Mutating a nanobody against UPF0122 protein DBY04_00350

The target is UPF0122 protein DBY04_00350 from Clostridia: MFEKDLHFIMLFDFYGELLTDTQKTMFDLYYNNDLSLAEISENTGITRQGVRDSIKRSEEQLLAYEEALGLAEKAKHTEELLAEARPIIQALREKHPEEVADLDKVMELINAAFL

The starting nanobody, numbered sequentially along its chain: QVQLVESGGGLVQAGGSLRLSCAASGRGAWWWVGGWFRQAPGKEREIVGAIWPYMHTGYYADSVRGRVTISRDYAQNTVYLQMNSLKPEDTAVYYCAAFHSIETKVVYVVMHQRYWGQGTQVTVSS

Predicted complex (target, then binder):
């Protein structure tokens, strides 16, 4: 598993719309379509170094967006808290069978937050 | 569907200030307005800055850092871009953006699709 690839793909999901259209296209071809720099260069007519420079700039901008805006970190923290809540709700459900309908509704809402 | 109307552009001398406004109306699923972009002649449209709803932090492009501030009036659903110490290279059409919320595995809005207004021209003379 490549830690670097997962990080930038995730940031692109949050912030890709803040990049220029050219940056989005090259980033998407490289990370999501798994094209080599040579393949992107051939498809776009831009030099391999130009393609690499655009991707590197996009990576730097995505990191700067996350540093300033923090959406991915907040999402991760929220997910961790909701995941901690699930076993608590399950335990209450087992102890209070008369409350199952309400507790199942709460679990449904929690699961919907991850959609 | 969301509708965005930018205003407040015009001609200003270098060193001057302008305040741009973006009024949002209409309906869209899980959208917010907090981004400003600009397009200079012959260039792609690029980010100027963005803020997140109910947050005290924001992003500003290096080219404008320290000279611009984005603020929001939640009651009026209006976003402002205050620009100070304007330079001729700030000449562009300025757009505010609304971002569509998407179904994701996270609670916070994830930027999925941008919606644009018609833009407002800012011209900075020397």
């Amino acid at each position: 598993m490549f830690e670097k690839d997962l990080h930038f793909i995730m940031l692109f999901d949050f912030y890709g719309e803040l990049l220029t259209d050219t940056q989005k296209t090259m980033f998407d071809l490289y990370y999501n379509n798994d094209l080599s720099l040579a393949e992107i260069s051939e498809n776009t007519g831009i030099t391999r170094q130009g393609v690499r420079d655009s991707i590197k700039r996009s990576e730097e901008q995505l990191l700067a967006y996350e540093e300033a805006l923090g959406l991915a970190e907040k999402a991760k923290h929220t997910e961790e808290l909701l995941a901690e809540a699930r076993p608590i709700i399950q335990a209450l459900r087992e102890k209070h069978p008369e409350e199952v309908a309400d507790l199942d509704k709460v679990m449904e809402l929690i699961n919907a937050a991850f959609l | 569907q969301v509708q965005l109307v930018e205003s407040g552009g015009g001609l200003v001398q270098a060193g001057g200030s302008l305040r741009l406004s973006c009024a949002a109306s209409g309906r869209g699923a899980w959208w917010w307005v907090g981004g400003w972009f600009r397009q200079a002649p012959g260039k792609e449209r690029e980010i100027v800055g963005a803020i997140w709803p109910y947050m005290h932090t924001g992003y500003y492009a290096d080219s404008v850092r320290g000279r611009v501030t984005i603020s929001r009036d939640y009651a009026q659903n209006t976003v402002y871009l205050q620009m100070n110490s304007l330079k001729p290279e700030d000449t562009a059409v300025y757009y505010c953006a609304a971002f569509h919320s998407i179904e994701t595995k996270v609670v916070y809005v994830v930027m999925h699709q941008r919606y644009w207004g018609q833009g407002t021209q800012v011209t900075v003379s020397s």

All structures and binding effects here are computed, not measured.

Trial 1 mutates the binder's threonine 57 to asparagine in CDR2, and phenylalanine 99 to lysine and serine 101 to arginine in CDR3. The set is predicted to bind worse than the start, and it has no reliable pose. Phe99 originally rests against target Glu17 and Leu18, while the other two positions contribute little contact. Putting a charge beside that leucine is a plausible cause.

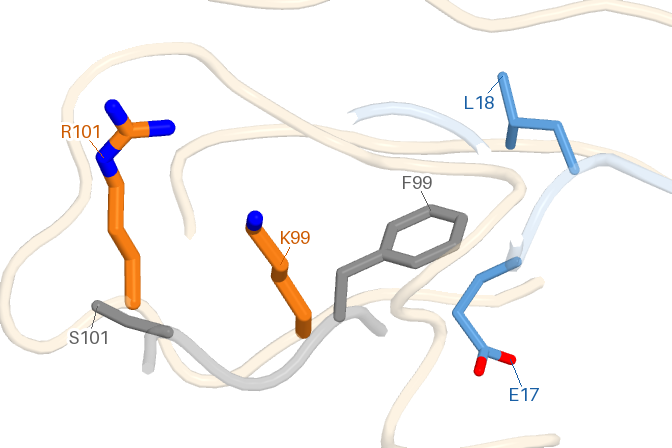
Lys99 and Arg101 overlaid near target Glu17 and Leu18, with old side chains gray, new ones orange and target residues blue. Only one of the repeated predictions is pictured each time, with dashes for its possible hydrogen bonds; only those that persist from model to model count as bonds in the text.

Trial 2 changes glycine 58 to threonine in CDR2 and arginine 114 to serine in CDR3. This is computed to be unfavorable, leaving the placement uncertain. Gly58 only grazes the target, whereas Arg114 forms salt bridges with target Glu17 and Asp21. Serine cannot make those, but the pair does not isolate a cause.

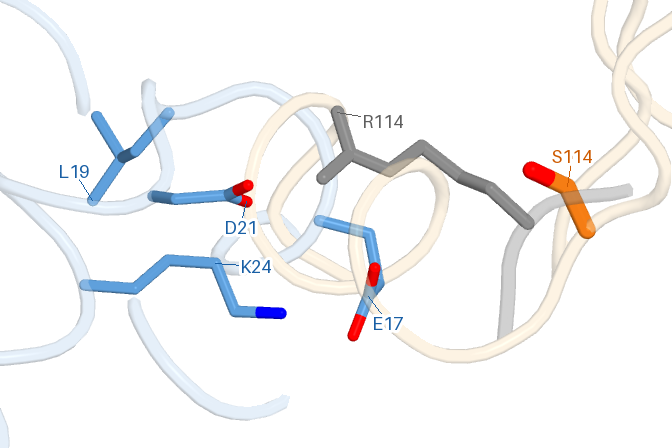
Arginine 114 to serine, overlaid near target Glu17, Asp21 and Lys24.

Trial 3 takes alanine 50 to valine and tyrosine 59 to histidine, both in CDR2. By the model, the variant is less likely to bind, and no clear pose emerges. Ala50 just brushes target Leu69, but Tyr59 covers target Ala64, Tyr65, Ala68 and Leu69. A smaller, more polar ring may suit that hydrophobic patch poorly.

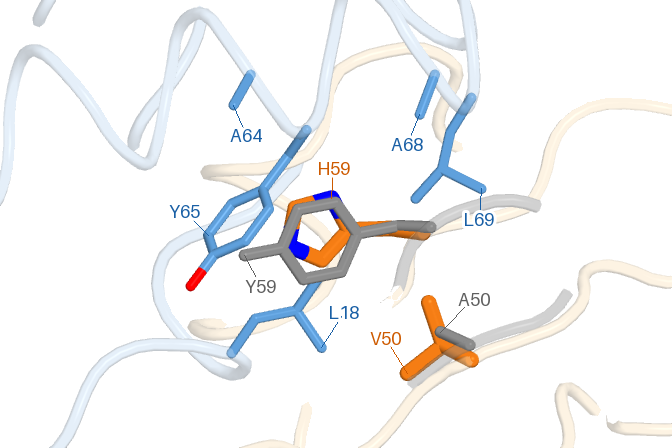
Val50 and His59 overlaid near target Leu18, Tyr65 and Leu69.

Trial 4 combines valine 33 to leucine in CDR1 with threonine 57 to asparagine and serine 101 to arginine. It is predicted to bind better and becomes the running best. Positions 33 and 101 make no lasting contact before or after, and Asn57 only skims target Ala68 and Leu69. Binder Val107 gains packing on target Glu79, but the contacts explain little. Two of these mutations were in trial 1, which casts suspicion on Lys99 there.

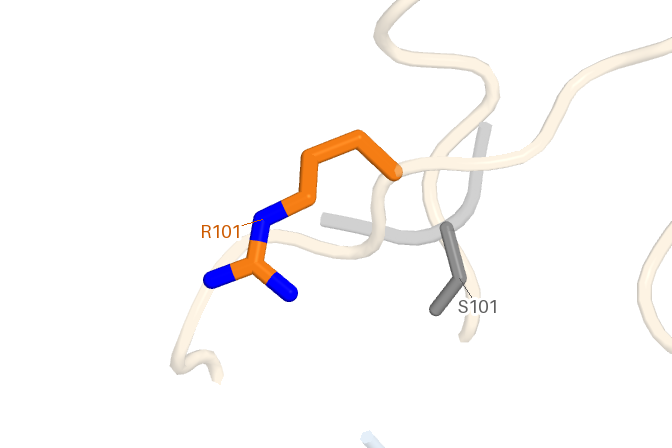
Serine 101 to arginine, with no target residue close enough to draw.

Trial 5 mutates phenylalanine 99 to asparagine and methionine 111 to valine in CDR3. The pair is predicted to be severely damaging, with no dependable pose. Both original residues lie against target Glu17 and Leu18, and Met111 also reaches target Tyr15. The shorter replacements probably leave that surface poorly covered.

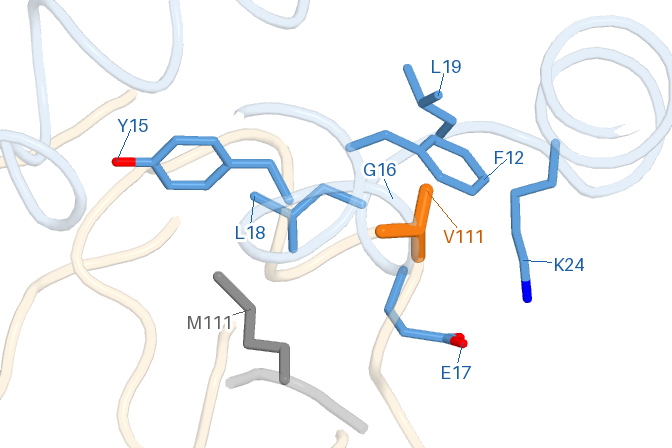
Methionine 111 to valine, overlaid near target Tyr15, Glu17 and Leu18.

Trial 6 changes valine 107 to tryptophan and tyrosine 108 to isoleucine in CDR3. These are predicted to be tolerated, and the running best stays. Position 107 trades target Glu79 for Met10 and Phe14, while position 108 trades target Phe14 and Ala75 for the target's Phe114. The loop seems to have alternative hydrophobic surfaces available.

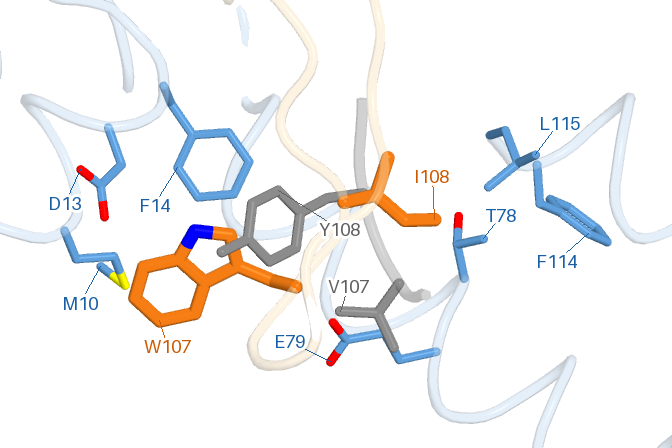
Trp107 and Ile108 with target Met10, Phe14, Glu79 and Phe114.

Trial 7 makes valine 106 to serine and valine 110 to leucine, also in CDR3. Predicted binding is essentially unchanged, so neither is kept. Position 106 is peripheral with either residue. The longer Leu110 reaches target Phe14, but binder Met111 loses target Tyr15, perhaps offsetting it.

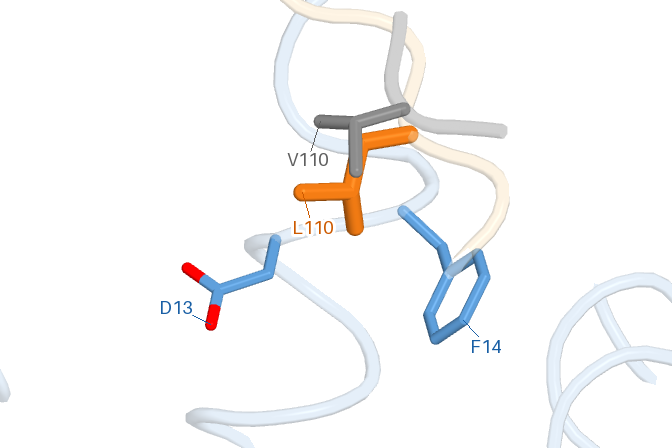
Valine 110 to leucine beside target Asp13 and Phe14.

Trial 8 mutates tyrosine 108 to glycine and arginine 114 to threonine. The computed effect is neutral, and the running best stands. Gly108 gives up target Phe14 and Ala75, and Thr114 loses both salt bridges and the hydrogen bond to the backbone of target Glu17. Those contacts look important but appear dispensable here.

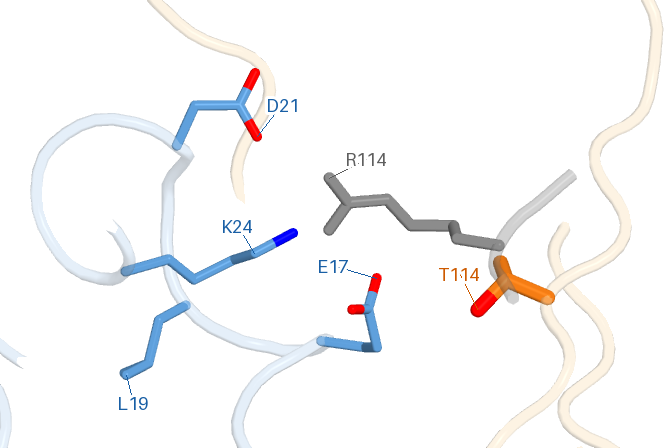
Arginine 114 to threonine beside target Glu17, Asp21 and Lys24.

Trial 9 changes methionine 55 to glutamine and glycine 58 to proline in CDR2, plus phenylalanine 99 to glycine. The model finds it far less likely to bind and cannot place it reliably. Met55 and Gly58 had only glancing contacts around target Leu69. Removing the ring from target Leu18 is a likely cost, though proline could also distort CDR2.

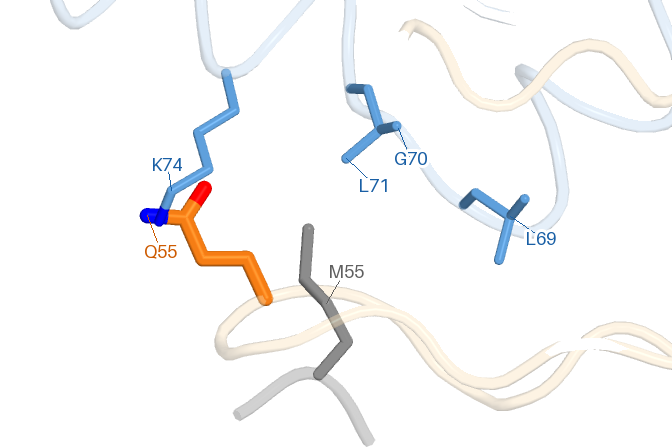
Methionine 55 to glutamine, overlaid near target Leu69, Leu71 and Lys74.

Trial 10 takes tryptophan 52 to phenylalanine in CDR2 and arginine 114 to phenylalanine. Both together are predicted to be tolerated, without displacing the running best. The pose shifts, and Phe52 keeps target Leu71 while adding Leu69. Binder Phe114 replaces the salt bridges with packing on target Glu17 and Leu18, again suggesting that the charge is optional.

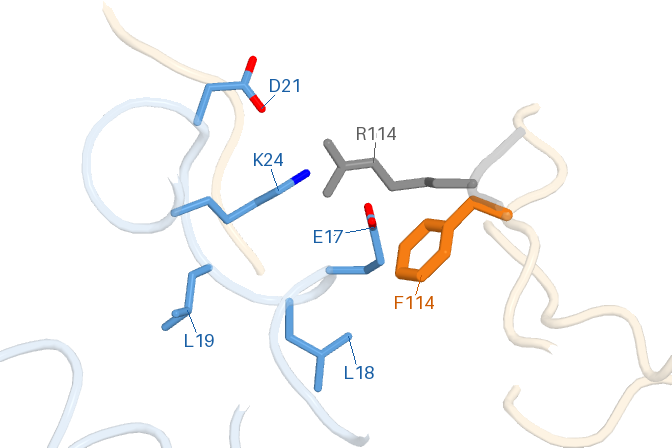
Arginine 114 to phenylalanine beside target Glu17, Leu18 and Asp21.

Trial 11 pairs asparagine 57 to glutamate with glycine 58 to threonine. It is predicted to bind much worse, and its pose is unresolved. Both positions previously skimmed target Ala68 and Leu69. An acidic side chain may be unwelcome at this nonpolar edge, although either mutation could be responsible.

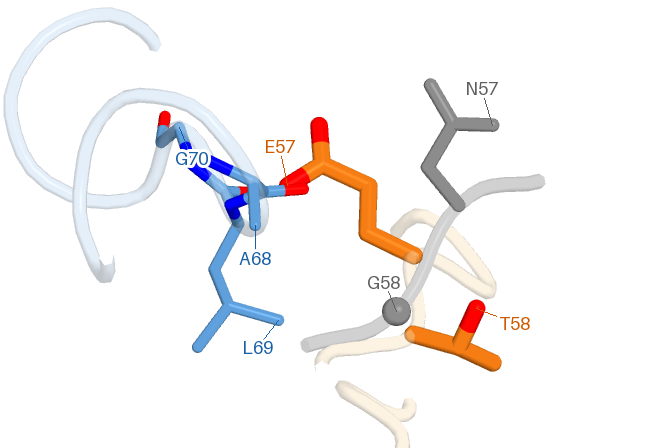
Glu57 and Thr58 overlaid near target Ala68, Leu69 and Gly70.

Trial 12 mutates tyrosine 59 to threonine and tyrosine 108 to arginine. The result is computed to be strongly unfavorable, with no trustworthy pose. Since Tyr108 was expendable in trials 6 and 8, the likelier problem is threonine being too small for the target patch around Tyr65 and Leu69. The new charge could contribute too.

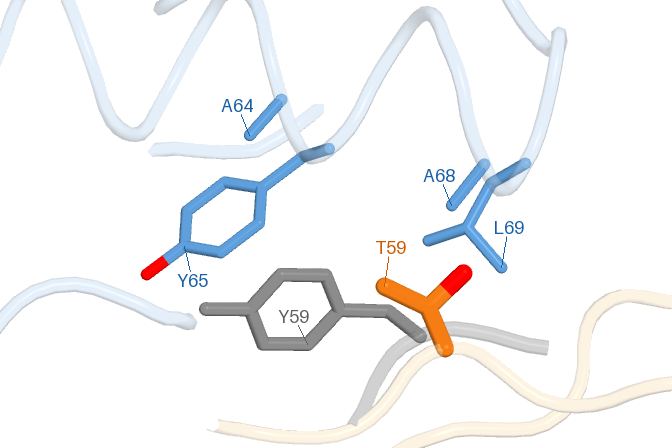
Tyrosine 59 to threonine, overlaid near target Ala64, Tyr65, Ala68 and Leu69.

Trial 13 changes tryptophan 52 to tyrosine, tyrosine 59 to glutamine and, in CDR3, valine 109 to isoleucine. Binding is predicted to be far worse, and no firm placement results. Position 52, on target Leu71, has already accepted a smaller ring, and Val109 hardly touches the target. That points toward the loss of Tyr59's broad aromatic face.

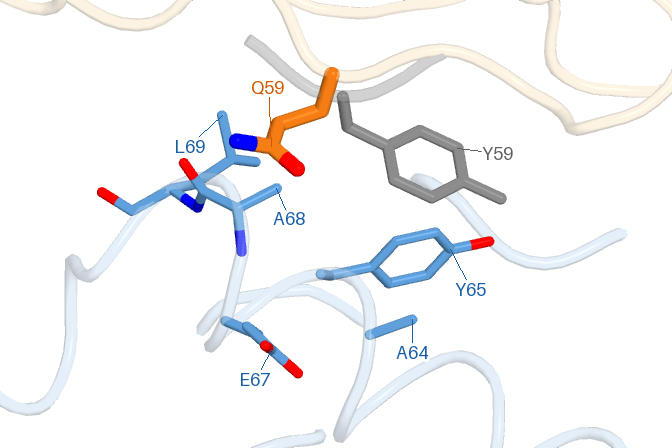
Tyrosine 59 to glutamine, overlaid near target Tyr65, Ala68 and Leu69.

Trial 14 combines glycine 58 to threonine with histidine 112 to leucine in CDR3. The pair is predicted to be advantageous and is carried forward as the running best. Both positions touch the target only lightly, before and after. However, binder Trp52 and Asn57 now pack on target Leu69, and Asn57 hydrogen bonds to its backbone. This may outweigh binder Met111 leaving target Glu17 and Leu18, and Arg114 losing target Asp21. Thr58 is evidently acceptable here, which implicates Glu57 in trial 11.

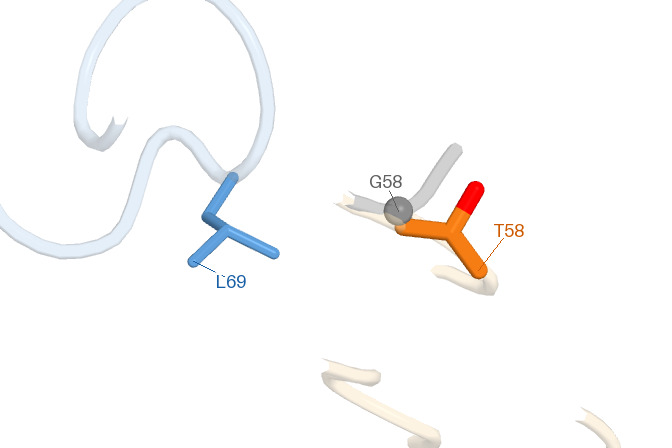
Glycine 58 to threonine beside target Leu69.

Trial 15 mutates tyrosine 54 to lysine in CDR2 and phenylalanine 99 to histidine. This is predicted to be very damaging, with no convincing pose. Tyr54 grazed target Lys74, which a lysine could repel. Histidine keeps a ring for target Leu18, but a more polar one.

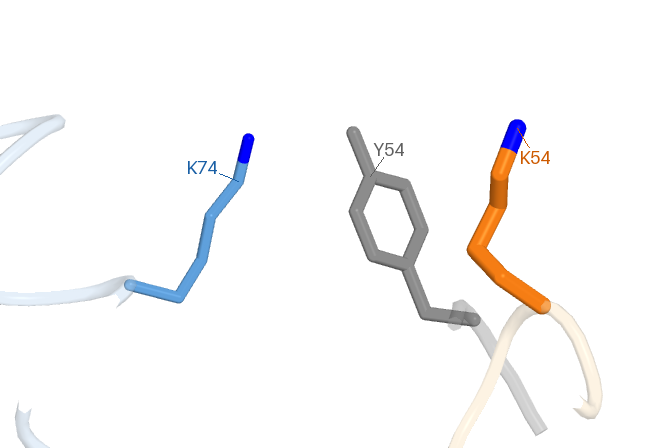
Tyrosine 54 to lysine, overlaid near target Lys74.

Trial 16 changes tyrosine 54 to glutamine and arginine 114 to serine. By the model it is more likely to bind, and it becomes the running best. Gln54 brushes target Leu115 instead of Lys74, and binder Leu33 gains packing on target Leu71. Ser114 gives up the salt bridge to target Glu17 but also removes a positive charge near target Lys24. Ser114 and Thr58 were unfavorable together in trial 2, so their effect seems to depend on the surrounding sequence.

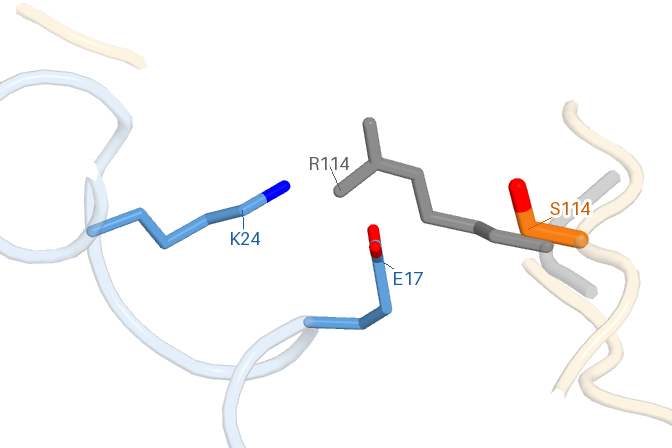
Arginine 114 to serine beside target Glu17 and Lys24.

Trial 17 makes tyrosine 59 to asparagine and phenylalanine 99 to tyrosine. The variant is predicted to bind far worse and lacks a credible pose. Asparagine probably cannot cover the target patch around Tyr65, and Tyr99 would bring a hydroxyl near target Leu18. Their separate effects are unknown.

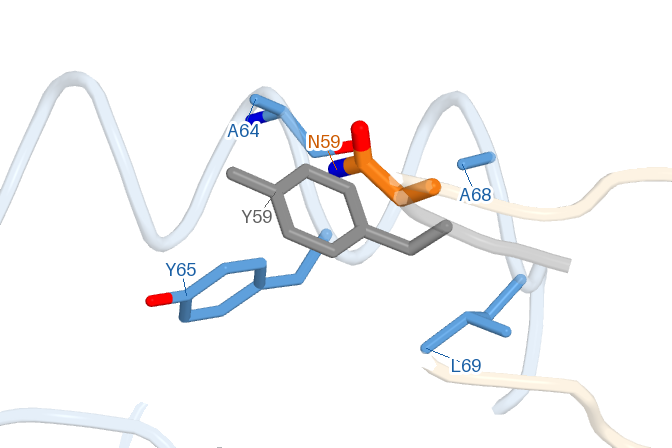
Tyrosine 59 to asparagine, overlaid near target Ala64, Tyr65, Ala68 and Leu69.

Trial 18 mutates tryptophan 52 to asparagine, valine 107 to threonine and methionine 111 to valine. The set is predicted to be tolerated but is not kept. Asn52 loses packing on target Leu69, Gly70 and Lys74, yet holds Leu71 and takes over binder Asn57's hydrogen bond to the Leu69 backbone. Binder Leu33 and Ala50 now pack on that leucine, perhaps compensating. Thr107 leaves target Thr78 and Glu79, and position 111 stays out of contact.

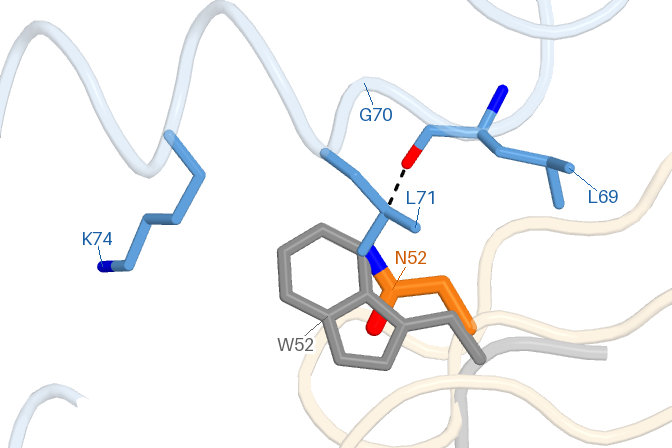
Tryptophan 52 to asparagine beside target Leu69, Gly70, Leu71 and Lys74.

The overall best is the trial 16 design, carrying Leu33, Gln54, Asn57, Thr58, Arg101, Leu112 and Ser114. It is predicted to bind far better than the start, with moderate confidence in the interface.

Its sequence: QVQLVESGGGLVQAGGSLRLSCAASGRGAWWWLGGWFRQAPGKEREIVGAIWPQMHNTYYADSVRGRVTISRDYAQNTVYLQMNSLKPEDTAVYYCAAFHRIETKVVYVVMLQSYWGQGTQVTVSS

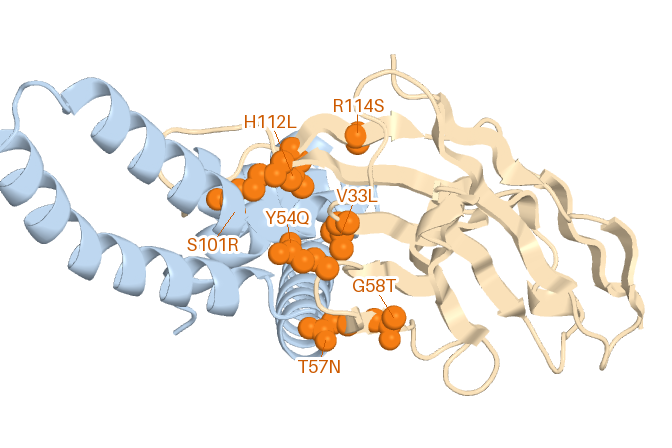
The final complex, with the target pale blue, the binder pale orange and mutated side chains as orange spheres.

The predictions favor a binder that covers two largely hydrophobic areas of this target. At target Leu18, binder Phe99 works alongside framework Phe37 and Ile47, with framework Glu44 hydrogen bonding to target Asp21 and Thr22 nearby. On the target patch of Ala64, Tyr65, Ala68 and Leu69, they favor tyrosine at binder position 59. Every variant replacing Phe99 or Tyr59 is predicted to bind worse, though always alongside other mutations.

Around target Leu69 and Leu71, the model favors nonpolar packing from binder positions 32, 33 and 52, plus a neutral hydrogen bond donor, such as Asn57, for the Leu69 backbone. Binder positions 52, 107, 108 and 114 accept varied side chains, and salt bridges to target Glu17 and Asp21 appear unnecessary. The changes to avoid, by these predictions, are smaller or more polar residues at binder positions 59 and 99, probably glutamate at 57, and possibly lysine at 54.